# Fitting a helical minibinder to an XRE family regulator

How can a small protein cover a nonpolar patch and still accommodate the charges around it? That was the problem posed by this site on an XRE family transcriptional regulator from Escherichia coli. On its mostly helical surface, proline, leucine, isoleucine and valine lay beside arginines and aspartates, which are costly to take out of water without a partner.

The target sequence was: MGRPGPQVTALLQVAEKGGIPAAKLASLIGVSRGMMYCYMRGSSAPRPDVLIRIVDVTRRIHDAVREGSLPLPERDFDAELHAALNIPSHN

The starting minibinder, 94 residues long, was: MSEEQRRLLSELKKKYEKLKRLVEEAKAAEEISEAARKLDQATPALNEFKDVMIEIIKAGYEDDPEVLKLYGGQLNLFLAVLKRWDEVDEAAAQ

The binder presented its second and third helices to the target. A script chose substitutions, and each new design was built from the running best and compared with it. All the structures and binding effects came from computation, and none from experiment.

## 1. I57→Y + D89→W

In binder helix 2, I57 rested against target P48, D49 and I52, while in helix 3, D89 formed a salt bridge with target R66. With both replaced by aromatics, computed binding went down sharply. No reliable bound arrangement emerged. Crowding at 57 or the lost charge pair could have been responsible, but this design could not separate them.

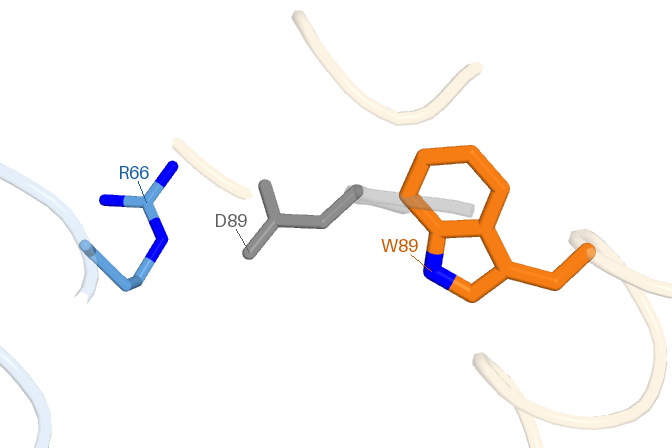
D89→W near target R66, with the variant laid onto the earlier design's pose, the old side chain in gray, the new one in orange and the target in blue. These views use one predicted model apiece and draw its polar contacts as dashes; some don't hold up in repeat predictions, and the text doesn't count them.

## 2. L75→F

Binder L75, in helix 3, touched target Q7. Phenylalanine here sent computed binding up by a large margin, and this design became the running best. The ring kept Q7 and also reached target P6 and V55, probably filling nonpolar space between two parts of the target chain. That apparently outweighed losses at binder Y71, which gave up its contact with target P48 and its hydrogen bond to the backbone of target I52.

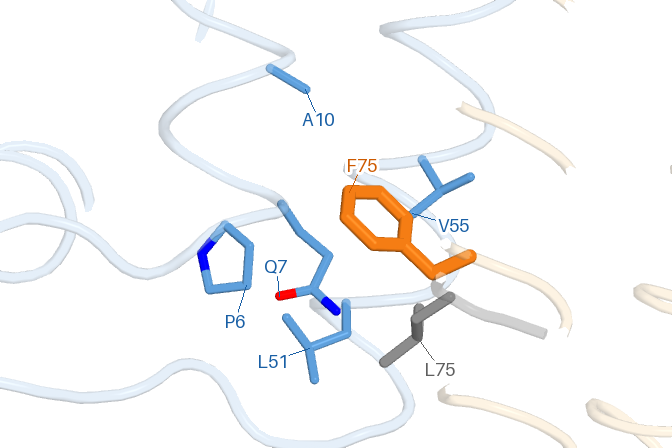
L75→F among target P6, Q7, A10, L51 and V55.

## 3. I57→S + W85→K

Binder I57 lay against target P48, D49 and I52, and W85, in helix 3, against target H62 and R66. Computed binding went down, and the pair was dropped. Serine only grazed D49. Lysine kept the tryptophan's partners and added a salt bridge to target D63, but brought its positive charge close to R66, against which binder D89 now also pressed. Lost nonpolar contact, repulsion or both may have outweighed the new bridge.

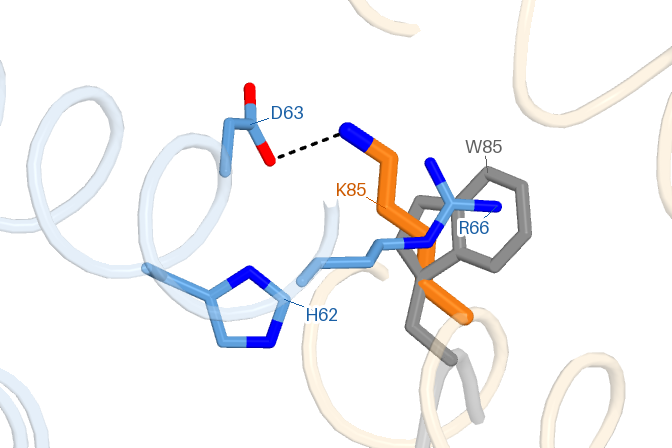
W85→K beside target H62, D63 and R66.

## 4. K50→P + Y71→R

Binder K50, in helix 2, touched target I52 and formed a salt bridge with target D56, close to the like charges of R59 and R60. Binder Y71, in helix 3, leaned on target L51 and hydrogen-bonded to its backbone. The result was a steep fall in computed binding, with no trustworthy model of the complex. Proline may have disrupted the helix while removing the charge pair, and arginine may have been ill suited to nonpolar surroundings.

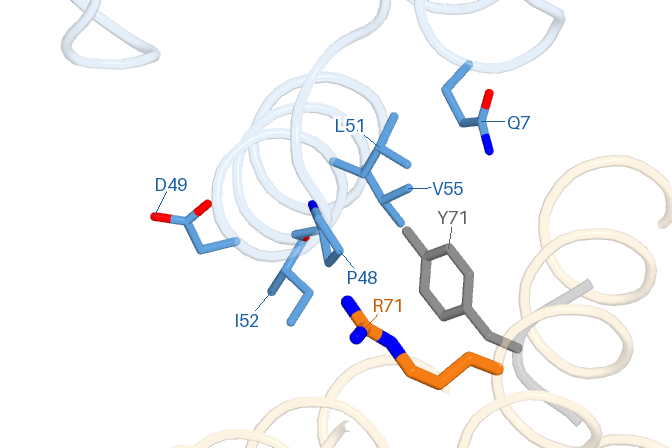
Y71→R with target Q7, P48, D49, L51, I52 and V55.

## 5. F75→Y

This substitution added a hydroxyl to the binder ring that sat against target P6, Q7 and V55. Computed binding went far down, so phenylalanine stayed. The binder could no longer be placed with confidence. A plausible reading was that the hydroxyl lacked room, or had to shed water without finding a hydrogen-bond partner.

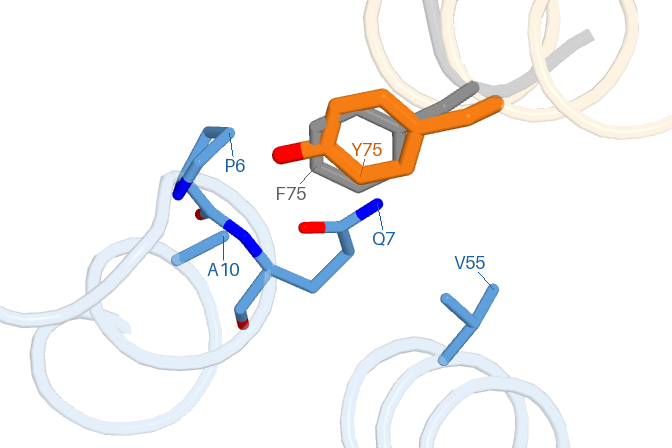
F75→Y among target P6, Q7, A10 and V55.

## 6. L82→N

Farther along helix 3, binder L82 lay against target H62. Asparagine brought computed binding down heavily and left the binder's position uncertain. Although similar in size to leucine, asparagine is polar and less comfortable in a helix, so it may have weakened both the contact with the histidine ring and the helix itself.

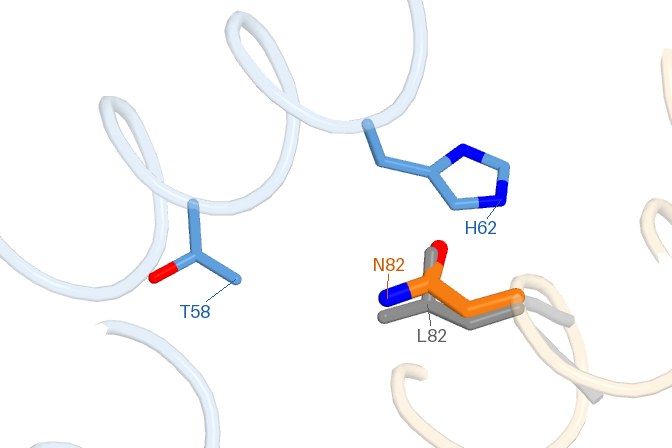
L82→N near target T58 and H62.

## 7. I57→Y + D86→S

Binder I57 contacted target P48, D49 and I52, and D86, in helix 3, made a salt bridge to target K17. Computed binding dropped a long way, and no dependable complex was predicted. Both designs carrying Y57 had now fared badly, suggesting that the ring was too bulky there. Each had also removed a salt bridge, however, so tyrosine's part was not isolated.

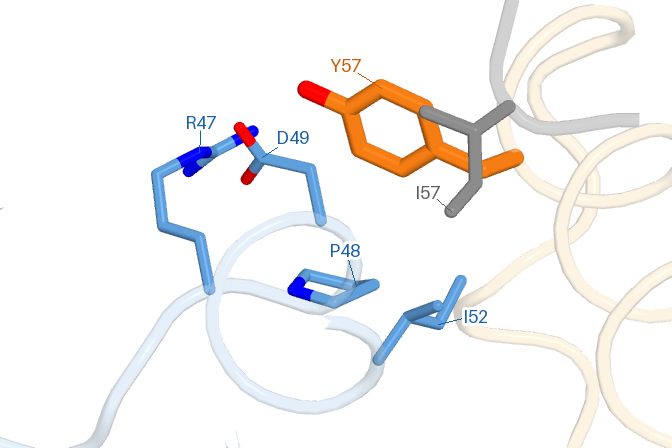
I57→Y beside target R47, P48, D49 and I52.

## 8. L19→F + D63→Y

Neither binder L19, in helix 1, nor binder D63, in the loop between helices 2 and 3, made lasting contact with the target. Computed binding went up, and both substitutions entered the running best. F19 still had no steady target partner, but Y63 settled against target P48, and binder F75 gained a contact with target A10. Aromatic rings pair well with proline, which made Y63 the likelier contributor, though neither substitution was tried alone.

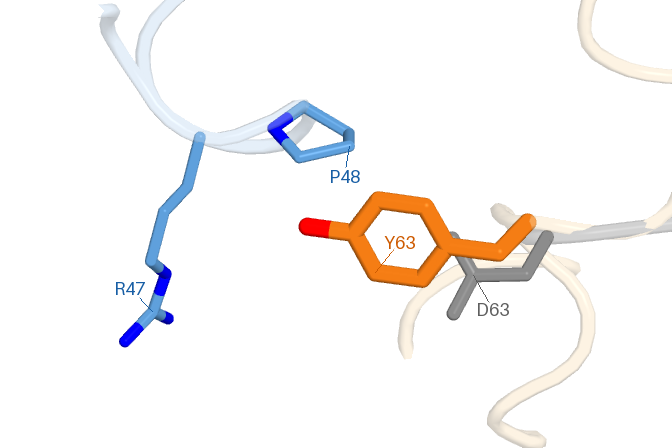
Binder D63→Y near target R47 and P48.

## 9. Y71→L + F75→L

Binder Y71 touched target L51 and I52 and hydrogen-bonded to the L51 backbone, while F75 covered target P6, Q7, A10 and V55. Exchanging both rings for leucine took computed binding up, giving a new running best.

L71 met target P48, which binder I57 no longer touched. L75 lay against target Q7 and L51, with a backbone hydrogen bond to Q7. Binder L46 also gained target V55, and binder L79 gained target Q7. The smaller side chains may have let the helices settle differently. Since phenylalanine had beaten leucine while Y71 was present, the preference at 75 seemed to depend on its neighbours.

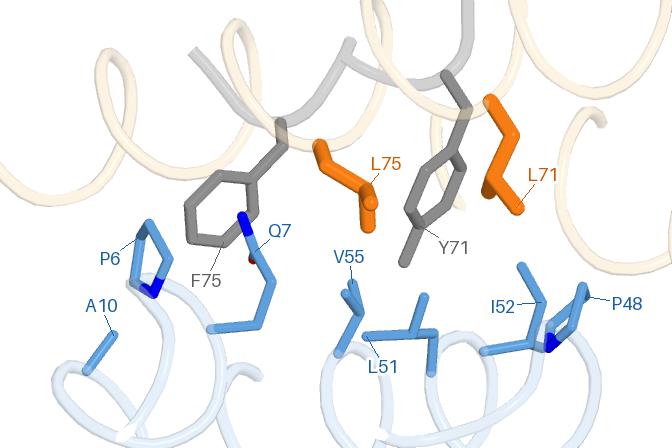
Y71→L + F75→L with target P6, Q7, A10, P48, L51, I52 and V55.

## 10. D86→H

Binder D86 was paired with the positive charge of target K17. With histidine in its place, computed binding held about level, and the running best kept aspartate. H86 found no lasting target contact. The salt bridge was probably worth little, as often happens when water competes for both charges.

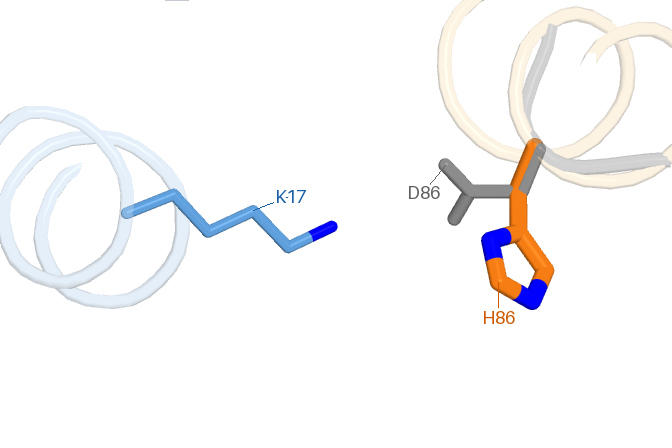
D86→H near target K17.

## 11. L75→F + L82→V

Binder L75 touched target Q7 and L51 and made its backbone hydrogen bond to Q7, while L82 touched target H62. Computed binding went down, so both leucines were retained. F75 again reached target P6, Q7, A10 and V55, and V82 still met H62. However, binder L46 lost target V55 and R59, and binder L79 lost Q7. The ring may have disturbed the fit reached with L71, although valine, a poorer helix former than leucine, could also have contributed.

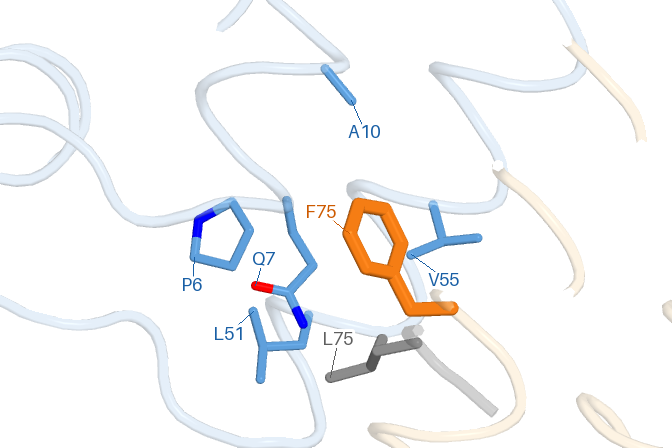
L75→F shown with target P6, Q7, A10, L51 and V55.

## 12. L68→W

Early in helix 3, binder L68 only brushed target P48. Tryptophan left computed binding essentially unchanged and was not carried forward. It did make fuller contact with P48, but binder Y63 and L71 already touched that proline, perhaps leaving little to gain.

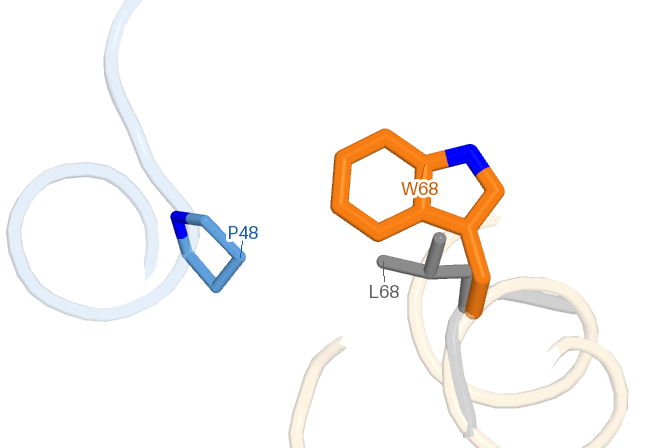
L68→W beside target P48.

## 13. D89→S

Near the end of helix 3, binder D89 held its salt bridge with target R66. Computed binding stayed about the same with serine, and the running best stood. S89 made only glancing contact with the arginine, so this bridge also appeared dispensable. Its loss alone was therefore an unlikely explanation for design 1.

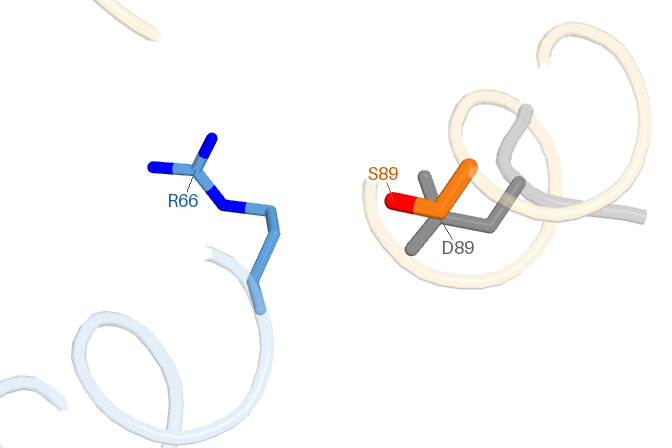
D89→S near target R66.

## 14. I57→M

In the running best, binder I57 rested on target D49. Methionine made no appreciable difference to computed binding, and isoleucine remained. M57 kept the same contact, suggesting that a flexible nonpolar side chain of similar volume could do the same job.

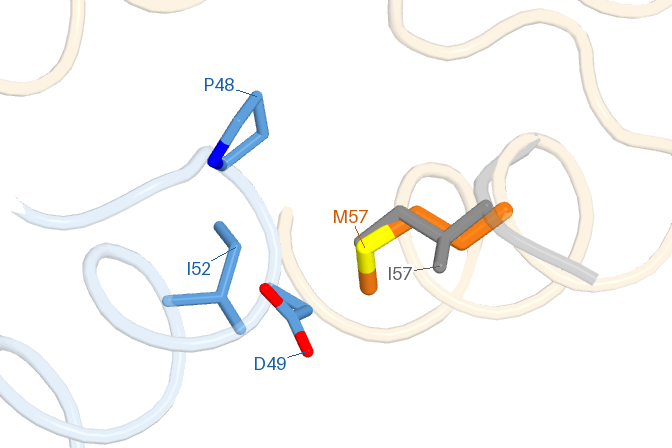
I57→M with target P48, D49 and I52.

## 15. L46→Y

Binder L46, in helix 2, lay against target V55 and R59. Tyrosine sent computed binding down and was discarded. The ring kept V55 but lost R59. Binder T43 also lost R59, and binder K50 lost its packing against target D56 and now sat near the positive charge of target R59 instead of R60. The larger side chain seemed to have unsettled its whole neighbourhood.

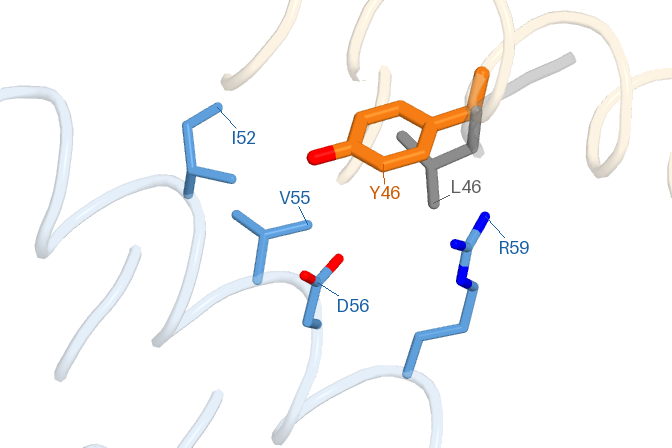
L46→Y among target I52, V55, D56 and R59.

## 16. I57→V + L79→K

Binder I57 touched target D49, and L79, in helix 3, touched target P6 and Q7. Together the substitutions lowered computed binding, and neither was kept. Valine preserved the D49 contact, whereas lysine found no steady partner. Binder L75 lost its backbone hydrogen bond to Q7, and binder L46 lost target R59. Replacing a nonpolar contact with a charge at 79 was the likelier cause, though valine's share remained unknown.

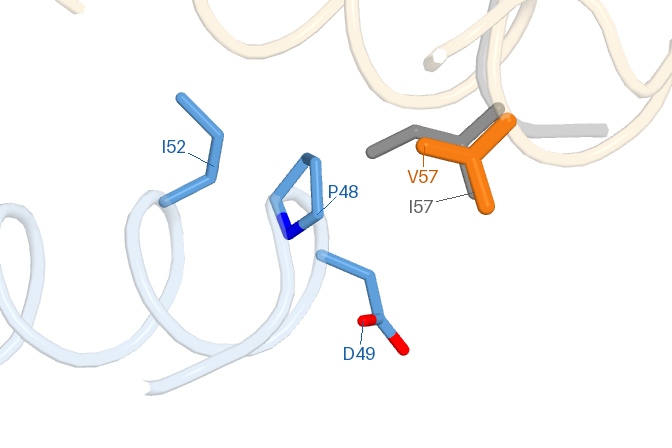
I57→V beside target P48, D49 and I52.

## What the predictions favored

Design 9 was the best overall, with computed binding far above the start and a confidently predicted interface. It carried L19→F + D63→Y + Y71→L, position 75 having returned to leucine.

Its sequence was: MSEEQRRLLSELKKKYEKFKRLVEEAKAAEEISEAARKLDQATPALNEFKDVMIEIIKAGYEYDPEVLKLLGGQLNLFLAVLKRWDEVDEAAAQ

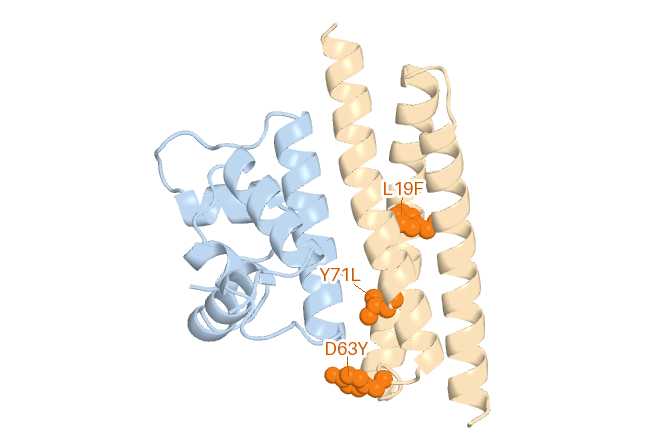
The whole final complex, with the target in pale blue, the binder in pale orange and the side chains that differ from the start as orange spheres.

The predictions favored a largely nonpolar face along binder helix 3. L71 met target P48, L75 and L79 covered the area around target P6, Q7 and L51, and L82 and W85 met target H62. Binder F78, never varied, lay against target V55, T58 and R59. Position 75 suited a nonpolar residue matched to its neighbours: phenylalanine alongside Y71, and leucine in the best design alongside L71.

On helix 2, leucine was preferred to tyrosine at 46, against target V55 and R59, and isoleucine or methionine served at 57. Binder K50 and M53 covered target I52, with K50 also pairing with target D56, though neither was varied alone. In the binder loop, an aromatic at 63 against target P48 probably helped. The salt bridges from binder D86 and D89 could each be given up with little change in computed binding.

The clearest things to avoid were a ring hydroxyl at 75, a polar amide at 82 and tyrosine's bulk at 46. Paired substitutions also cast doubt on proline at 50, tyrosine or serine at 57, and positive charges at 71, 79 and 85. Overall, the predictions favored nonpolar side chains sized to fit together, with charged groups left where they had a partner or access to water.